Side-chain replacements in a minibinder directed at a histidine kinase

The site considered here, on a histidine kinase from Geodermatophilaceae, posed a problem of mixed chemistry. Its helices, strands and loops presented leucine, isoleucine and tyrosine among hydroxyl groups, exposed backbone and many charged side chains. A binder had to cover the nonpolar surface without depriving the polar groups of partners.

The target sequence, possibly a single domain of the kinase, was: MASPAMSRPRVPARPARGVRTEPAADPVPHPGIAPTVGDPPVERVAGRYRYDLRSGGWWWSPEMFTLFGLPCSDRPPGTEEYLRYQHAEDRIRVLEALTRAGADGRAFALETRVIRADGCERAVVLVGEPQRDRTGEVTGVEGICVDLTDGRPCDGANATDRTRALEAEVEQMRAAMASRAAIEQAKGILMLLTNCGDQVAFDLLAHISSHTHRKVRDIAEVITRSAAGQIRLPDDVRAIIRDACPPSQPLR

The starting design, a helical minibinder of 85 residues, was: MSREEEIEEAEREYEELYRYVEERADEFSDEELFELFFLLRFLNYARKWQKESIGDPRLYRQVRKASKRLYRRIMLNIEKYERKR

Predicted structure:
């Protein structure tokens, strides 16, 4: 019958009802690319991630790999290895934040220290929000990791104002990353539905936006949530997408 | 109790909880079981870190406290789920 997977694999995973399989984690290879020294001030680096509570698996954006000093791949580190990239003093705080998000549905924002694969330390803010299915059950954690190392507006004499300013900046970045993520997800959905390339998918989003008088980010969110089964696609949006699909192919 | 004895205790606690849930898996709903094994996976990570941190007393104590909190949460969740039946 059901067999859950553990780090000592004595019990296999419970039989799936749409649960993703838990990955077996191997170390990822290192790229040879080093960061440039002495560059002018730049925008903060922020990576995106998703953690699947049922499988224990991760998805990482390319920026997450860069932040951790790892080669970009479609297989991020497993949870145990991910936590080892956290400074030893911060690991428990990260573990507890993920536990609360998964078990209590609590969002979090946490300053941590990442020890990159090359050994260099990066100060980051780890932001996470619980992801829920249609019944309200928490199925994962999604969020961002923001590199603070090069751009900290730090003055110890004004710690309260600095903390508030950082929280506002992180919230602005979280909102911007969520909007960008929705657009990229919607492009992927449209590429699959219409058998088009990335540029054509974006043009289709822009076309829908123009014709329905809605912002591109709002259209992207509607498409993404509709594909997840959370809402029904509005009739005007559906009609435009249907017209973009060849009528000679069956739709499923 | 010595730290070595505390590490052995943590190992037994994890093993006993894991076995308890495994043996009664059919008595929990899918959602309950996913949560329990998610928490057990994290308890196992904390237990390993407790052992690894034995040479750093401040870190060891921090990890041990977190491990015990997670253990208690799993126990409370099991009690809650069994009362529903």
């Amino acid at each position: 019958m059901a067999s859950p997977a553990m780090s000592r694999p004595r019990v296999p995973a419970r039989p799936a009802r749409g649960v993703r399989t838990e990955p077996a984690a191997d170390p990822v290879p290192h790229p040879g690319i080093a960061p440039t020294v002495g560059d002018p001030p730049v925008e903060r680096v922020a990576g995106r991630y998703r953690y699947d509570l049922r499988s224990g698996g991760w998805w990482w954006s390319p920026e997450m790999f860069t932040l951790f000093g790892l080669p970009c791949s479609d297989r991020p580190p497993g949870t145990e290895e991910y936590l080892r990239y956290q400074h030893a003093e911060d690991r428990i705080r990260v573990l507890e934040a993920l536990t609360r998000a998964g078990a209590d549905g609590r969002a979090f924002a946490l300053e941590t220290r990442v020890i990159r694969a090359d050994g260099c330390e990066r100060a980051v803010v780890l932001v996470g929000e619980p992801q829920r299915d249609r019944t309200g059950e928490v199925t994962g954690v999604e969020g961002i990791c923001v590199d603070l190392t090069d751009g900290r507006p730090c003055d110890g004499a004004n710690a309260t104002d600095r903390t508030r300013a950082l929280e506002a900046e992180v919230e602005q970045m979280r909102a911007a990353m969520a909007s960008r993520a929705a657009i990229e997800q919607a492009k992927g959905i449209l590429m699959l539905l219409t058998n088009c390339g990335d540029q054509v998918a974006f043009d289709l989003l822009a076309h829908i936006s123009s014709h329905t008088h809605r912002k591109v980010r709002d259209i992207a969110e509607v498409i993404t949530r509709s594909a997840a089964g959370q809402i029904r696609l509005p009739d005007d949006v559906r009609a435009i997408i249907r017209d973009a699909c060849p009528p000679s192919q069956p739709l499923r | 109790m010595s730290r070595e004895e505390e590490i052995e205790e943590a190992e037994r606690e994890y093993e006993e909880l894991y076995r308890y849930v495994e043996e009664r898996a059919d008595e929990f709903s899918d959602e309950e079981l996913f949560e329990l094994f998610f928490l057990l996976r994290f308890l196992n990570y904390a237990r390993k870190w407790q052992k690894e941190s034995i040479g750093d007393p401040r870190l060891y104590r921090q990890v041990r406290k977190a491990s015990k909190r997670l253990y208690r949460r799993i126990m409370l969740n099991i009690e809650k789920y069994e009362r529903k039946r």

All structures and binding effects described here were predicted by computation rather than measured in a laboratory. Each variant was made from the best design at that point, called the incumbent, and every replaced residue belonged to the binder.

The first variant carried valine in place of Glu22 in helix 1 and phenylalanine in place of Tyr45 in helix 2, and it underperformed the starting design in silico. Glu22 had only grazed target Arg10, and valine found no lasting partner. Phenylalanine stayed against target Thr79 and Glu80 and added Leu83, while binder Phe42 lost target Tyr51 and binder Arg41 moved its hydrogen bond from the target's Leu53 backbone to Tyr51. Neither replacement could be blamed individually.

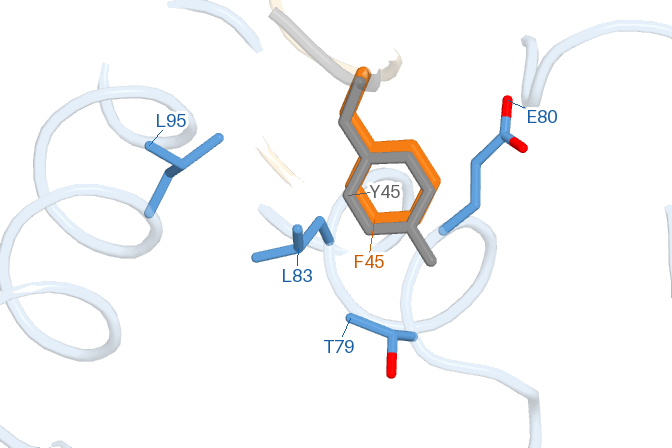
Phenylalanine in place of Tyr45 near target Thr79, Glu80, Leu83 and Leu95, with the old side chain gray, the new one orange and the target's residues blue. Throughout, dashed lines are the polar contacts of just the one model drawn; a bond that most other predictions lack is treated as absent in the text.

Glutamine in place of Glu35, in helix 2, was predicted to improve binding greatly. The glutamate had merely brushed target Ala103, whereas glutamine formed a hydrogen bond to the backbone of target Gly102. The binder shifted, bringing its Arg73 against target Thr99 and Ala103. An amide can donate a hydrogen bond to a backbone carbonyl and a carboxylate cannot, which probably contributed to the gain. This variant became the incumbent.

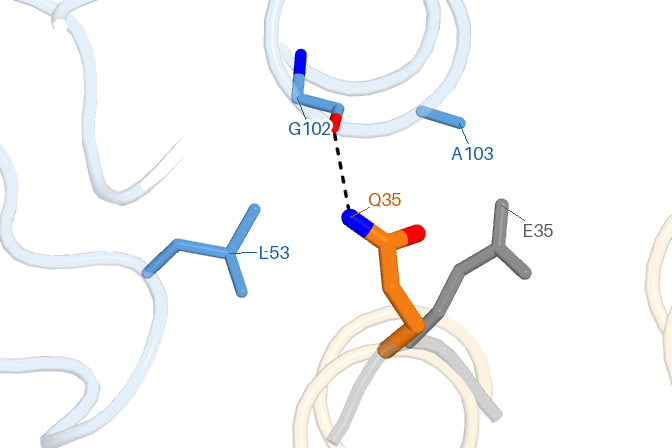
Glutamine in place of Glu35, with target Leu53, Gly102 and Ala103.

With leucine in place of Trp49, further along helix 2, the binder was predicted to bind far more weakly. The indole had spanned target Leu83, Arg91, Ile92 and Leu95, and without it the binder could not be placed reliably. Leucine, although hydrophobic, was presumably too small to cover this patch.

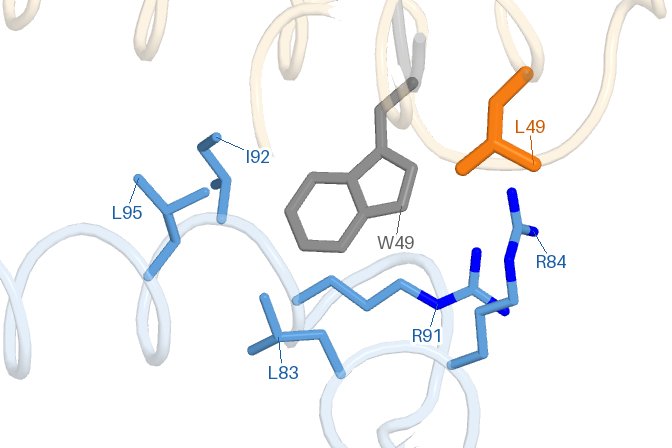
Leucine in place of Trp49, laid onto the incumbent's pose beside target Leu83, Arg91, Ile92 and Leu95.

Glutamine in place of Phe42, in the middle of helix 2, was computed to be unfavorable. The ring had lain among target Tyr51, Thr79, Leu95 and Leu98. Glutamine kept only Leu95 of these, but gained a hydrogen bond to target Thr99. Binder Tyr45 reached target Leu95, while binder Arg73 lost its contacts with target Thr99 and Ala103. In this background, the new interactions apparently did not repay the lost packing.

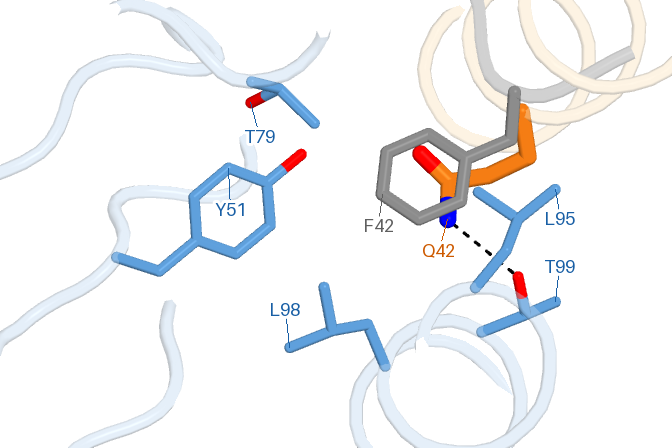
Glutamine in place of Phe42, with target Tyr51, Thr79, Leu95, Leu98 and Thr99.

Methionine in place of Gln62, in helix 3, was predicted to impair binding severely. The glutamine had made only glancing contact with target Glu89 and Ile92, yet the variant yielded no dependable model of the complex. The contacts did not explain so large an effect.

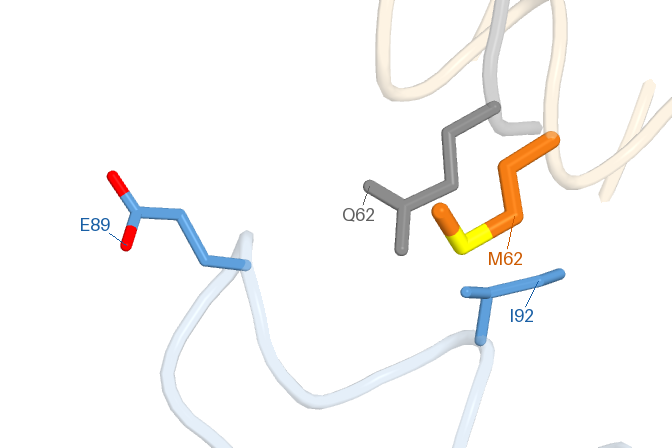
Methionine in place of Gln62, laid onto the incumbent's pose near target Glu89 and Ile92.

A variant combining asparagine in place of Phe42 with phenylalanine in place of Leu59, in helix 3, underperformed by a wide margin in silico. The binder took up a different pose. Position 59 left the fringe of target Ala88 and Glu89 to rest against Ala107, Phe108 and Ala109, and the asparagine only skimmed target Ala107 and Glu129. Losing one aromatic ring and gaining another may have favored this other surface, but the two effects were not separated.

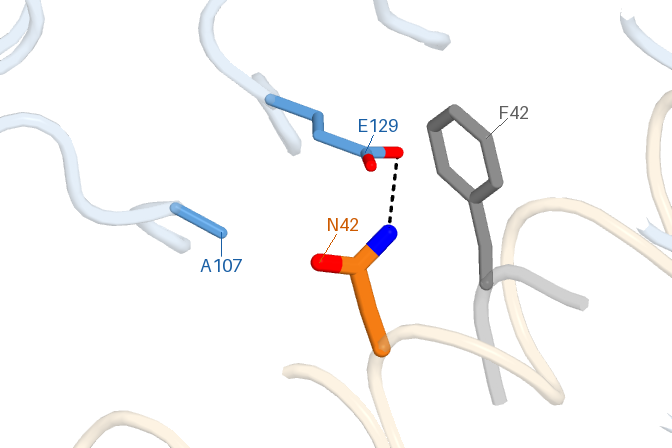
Asparagine in place of Phe42 near target Ala107 and Glu129, with the old binder laid onto the new pose.

Methionine in place of Phe38, in helix 2, was computed to be strongly unfavorable. It retained the ring's contacts with target Leu53, Gly102 and Ala103 but lost Tyr51 and Thr99. The pose shifted, separating binder Phe42 from target Thr79 and binder Arg73 from target Thr99. Gains elsewhere, including a salt bridge from binder Arg58 to target Glu89, did not compensate. A flexible chain probably filled this space less well than a broad, rigid ring.

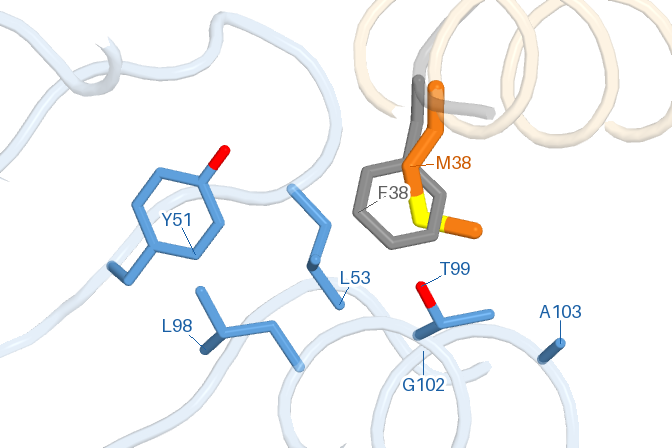
Methionine in place of Phe38, with target Tyr51, Leu53, Thr99, Gly102 and Ala103.

Much weaker binding was predicted for methionine in place of Gln35. Methionine could not donate the hydrogen bond to the target's Gly102 backbone, and no convincing pose emerged. Since both glutamate and methionine fared far worse than glutamine, the position seemed to need a donor, beyond simply being uncharged.

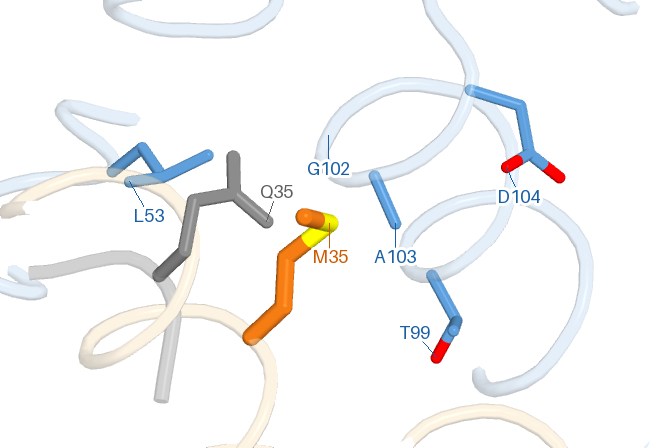
Methionine in place of Gln35, laid onto the incumbent's pose near target Leu53, Gly102, Ala103 and Asp104.

Histidine in place of Tyr45 underperformed markedly in silico. The tyrosine had rested against target Thr79, Glu80 and Leu83, and the variant's position on the target was uncertain. The smaller, more polar imidazole may have been unable to maintain packing that phenylalanine had preserved in the earlier double replacement.

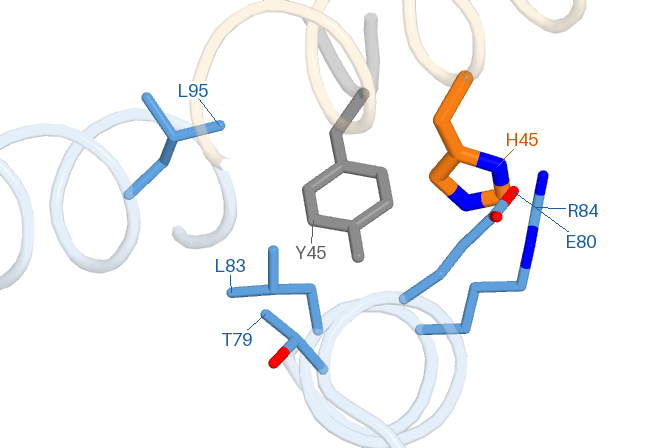
Histidine in place of Tyr45, laid onto the incumbent's pose beside target Thr79, Glu80 and Leu83.

Proline in place of Arg73, in helix 3, was predicted to impair binding greatly. Arginine had lain along target Thr99 and Ala103 and formed a salt bridge with Asp104, whereas the variant gave no reliable complex. Proline both removes the charge and tends to break helices, and either could have been responsible.

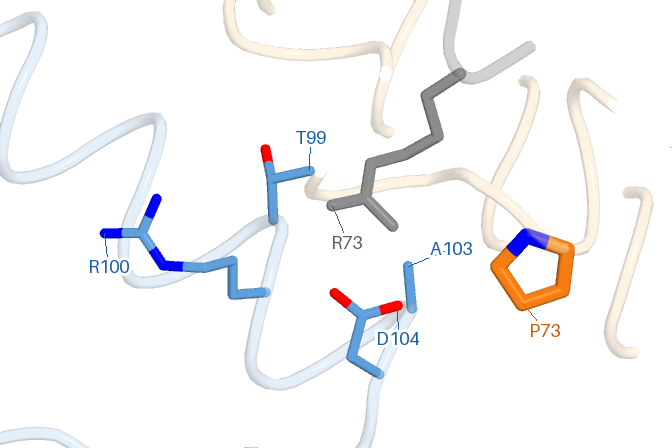
Proline in place of Arg73, laid onto the incumbent's pose near target Thr99, Ala103 and Asp104.

Isoleucine in place of Phe37, in helix 2, was computed to be highly unfavorable. The binder could no longer be positioned with confidence, although Phe37 had held no persistent contact with the target. The interface thus offered no explanation, but the ring may have supported the binder's own fold.

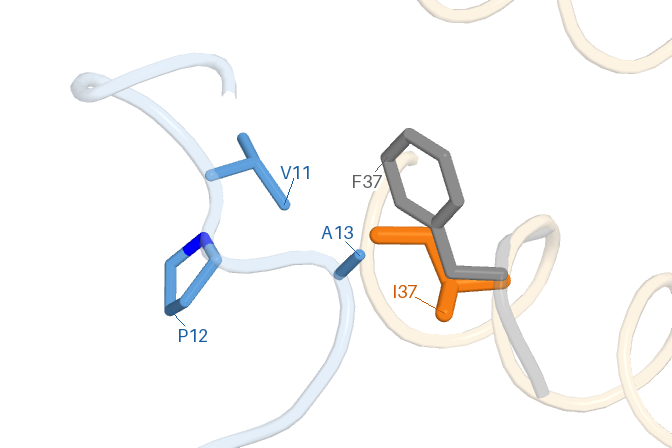
Isoleucine in place of Phe37, laid onto the incumbent's pose with target Val11, Pro12 and Ala13.

The variant with threonine in place of Phe34, early in helix 2, was predicted to bind more tightly. Phenylalanine had simply leaned against target Arg54. Threonine kept that contact, added a hydrogen bond to the same residue and also reached target Leu53. A small hydroxyl-bearing side chain seemed better suited to this partly polar loop, and the variant, now carrying Thr34 and Gln35, became the incumbent.

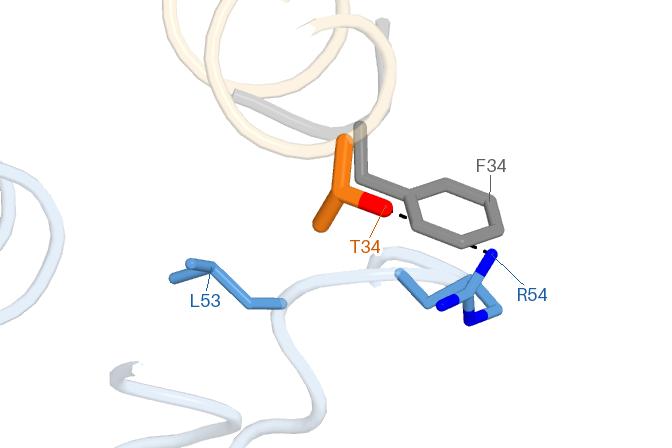
Threonine in place of Phe34, with target Leu53 and Arg54.

Glutamine in place of Phe42, together with alanine in place of Val63 in helix 3, outperformed that incumbent in silico. Glutamine gave up target Thr79 and Leu98 but stayed against Leu95, forming hydrogen bonds to its backbone and to target Thr99. Alanine, like valine, touched target Ile92. Binder Arg41 gained a hydrogen bond to target Tyr51, binder Tyr45 took over target Leu83 and Leu95 from binder Trp49, and binder Arg73 lost its packing against target Ala103. The backbone hydrogen bond, absent when Gln42 was tried alone, may have helped to offset the missing ring. However, both Ala63 and Thr34 were new since that attempt, so the reversal could not be assigned to one residue. Both replacements were carried forward.

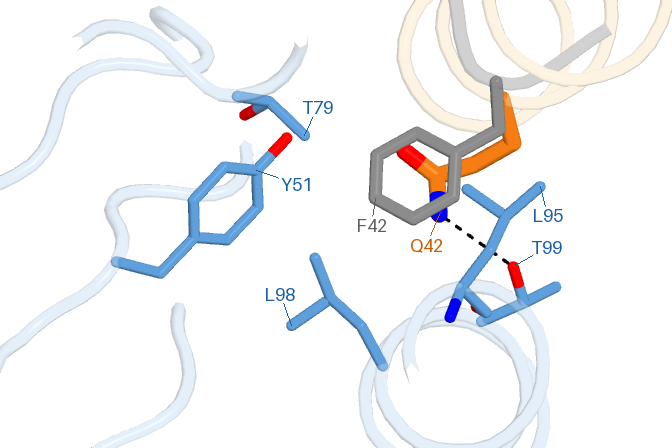
Glutamine in place of Phe42 among target Tyr51, Thr79, Leu95, Leu98 and Thr99.

Isoleucine in place of Leu59 and alanine in place of Arg69, both in helix 3, were together predicted to impair binding. Isoleucine preserved the contacts with target Ala88 and Glu89, while alanine abolished the salt bridge to target Glu96. The lost charge pair was the likelier cause, although it was not tested alone.

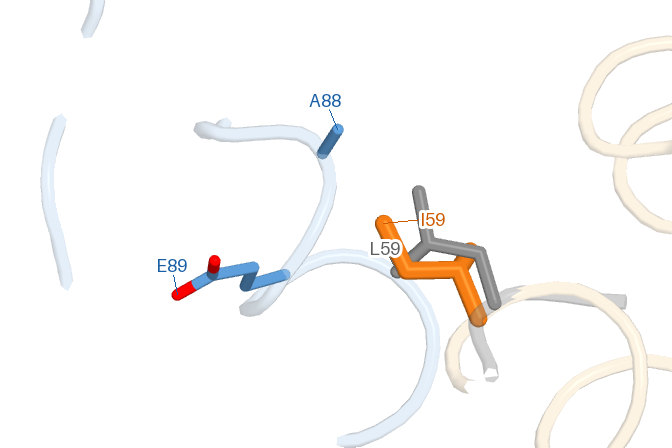
Isoleucine in place of Leu59, with target Ala88 and Glu89.

For tyrosine in place of Arg41, in helix 2, the computed effect was very unfavorable. Arginine had formed hydrogen bonds to target Tyr51 and the Leu53 backbone. In a shifted pose, tyrosine made only marginal contact with target Arg10 and Tyr51. A single hydroxyl on a stiff ring probably could not substitute for a guanidinium group with several donors.

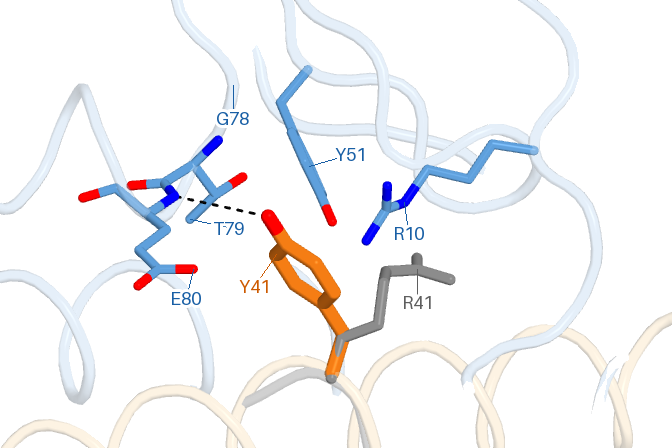
Tyrosine in place of Arg41 near target Arg10, Tyr51 and Thr79, with the old binder laid onto the new pose.

With asparagine in place of Lys48 in helix 2 and tyrosine in place of Arg69, the binder was predicted to bind more weakly. Asparagine scarcely reached target Glu80, the lysine's salt-bridge partner, and tyrosine lost the bridge to target Glu96 without finding another stable contact. This suggested that charge pairing mattered, without showing which bridge mattered more.

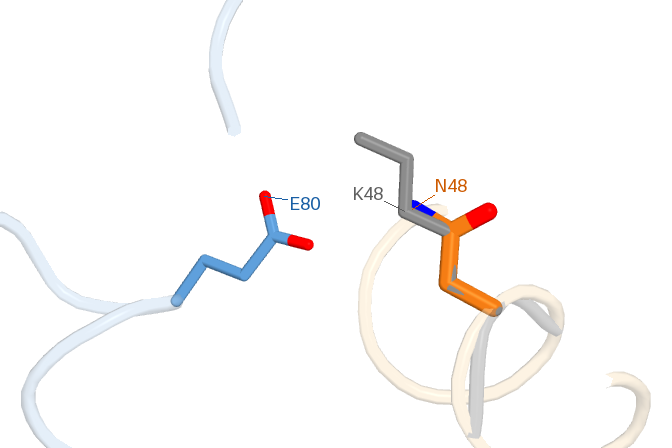
Asparagine in place of Lys48 near target Glu80, with the old binder laid onto the new pose.

Tyrosine in place of Leu70, in helix 3, left predicted binding essentially unchanged. Leucine had hardly met target Thr99, whereas tyrosine lay against target Leu95 and Thr99 and formed a hydrogen bond to the latter. The contacts did not reveal why these additions brought no benefit, and the incumbent was retained.

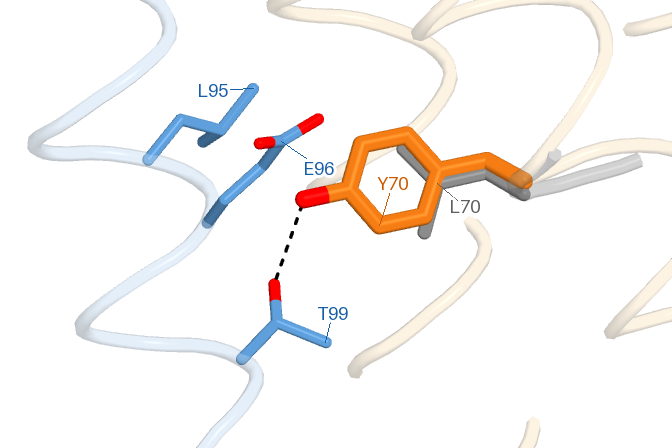
Tyrosine in place of Leu70, with target Leu95, Glu96 and Thr99.

The best design overall therefore differed from the start by Thr34, Gln35, Gln42 and Ala63. It far outperformed the starting design in silico, and its interface was predicted with confidence.

Its sequence was: MSREEEIEEAEREYEELYRYVEERADEFSDEELTQLFFLLRQLNYARKWQKESIGDPRLYRQARKASKRLYRRIMLNIEKYERKR

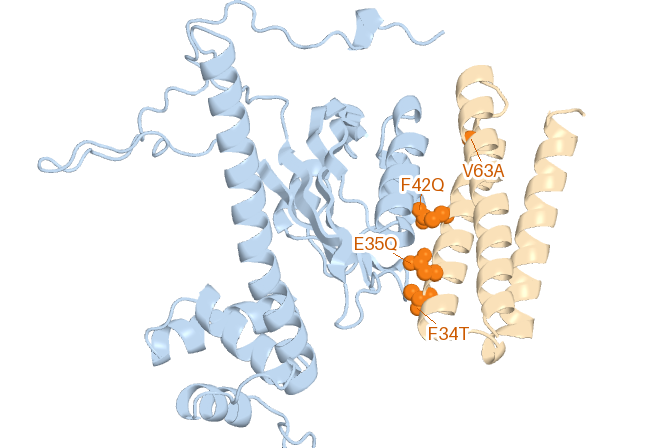
The whole final complex, with the target pale blue, the binder pale orange and the side chains that differ from the start as orange spheres.

Taken together, the predictions favored an interface carried mainly by binder helix 2, with large aromatic side chains at three positions: Phe38 against target Tyr51, Leu53, Thr99 and Gly102; Tyr45 against target Thr79, Glu80, Leu83 and Leu95; and Trp49 against target Ala88, Arg91 and Ile92. Beside these they favored hydrogen-bond donors, namely Gln35 for the target's Gly102 backbone and Arg41 for its Tyr51 and the Leu53 backbone, along with a small polar residue at position 34. Glutamine at position 42 was favored only in the company of Thr34 and Ala63. Basic residues at binder positions 48, 69 and 73 appeared to suit target Glu80, Glu96 and Asp104, although no variant isolated the effect of their charge. The predictions argued against shrinking the three aromatic residues, placing an acidic or nonpolar residue at position 35, exchanging Arg41 for tyrosine, or introducing proline at position 73. They also cautioned against treating binder Phe37 and Gln62 as free to vary merely because they made little contact with the target.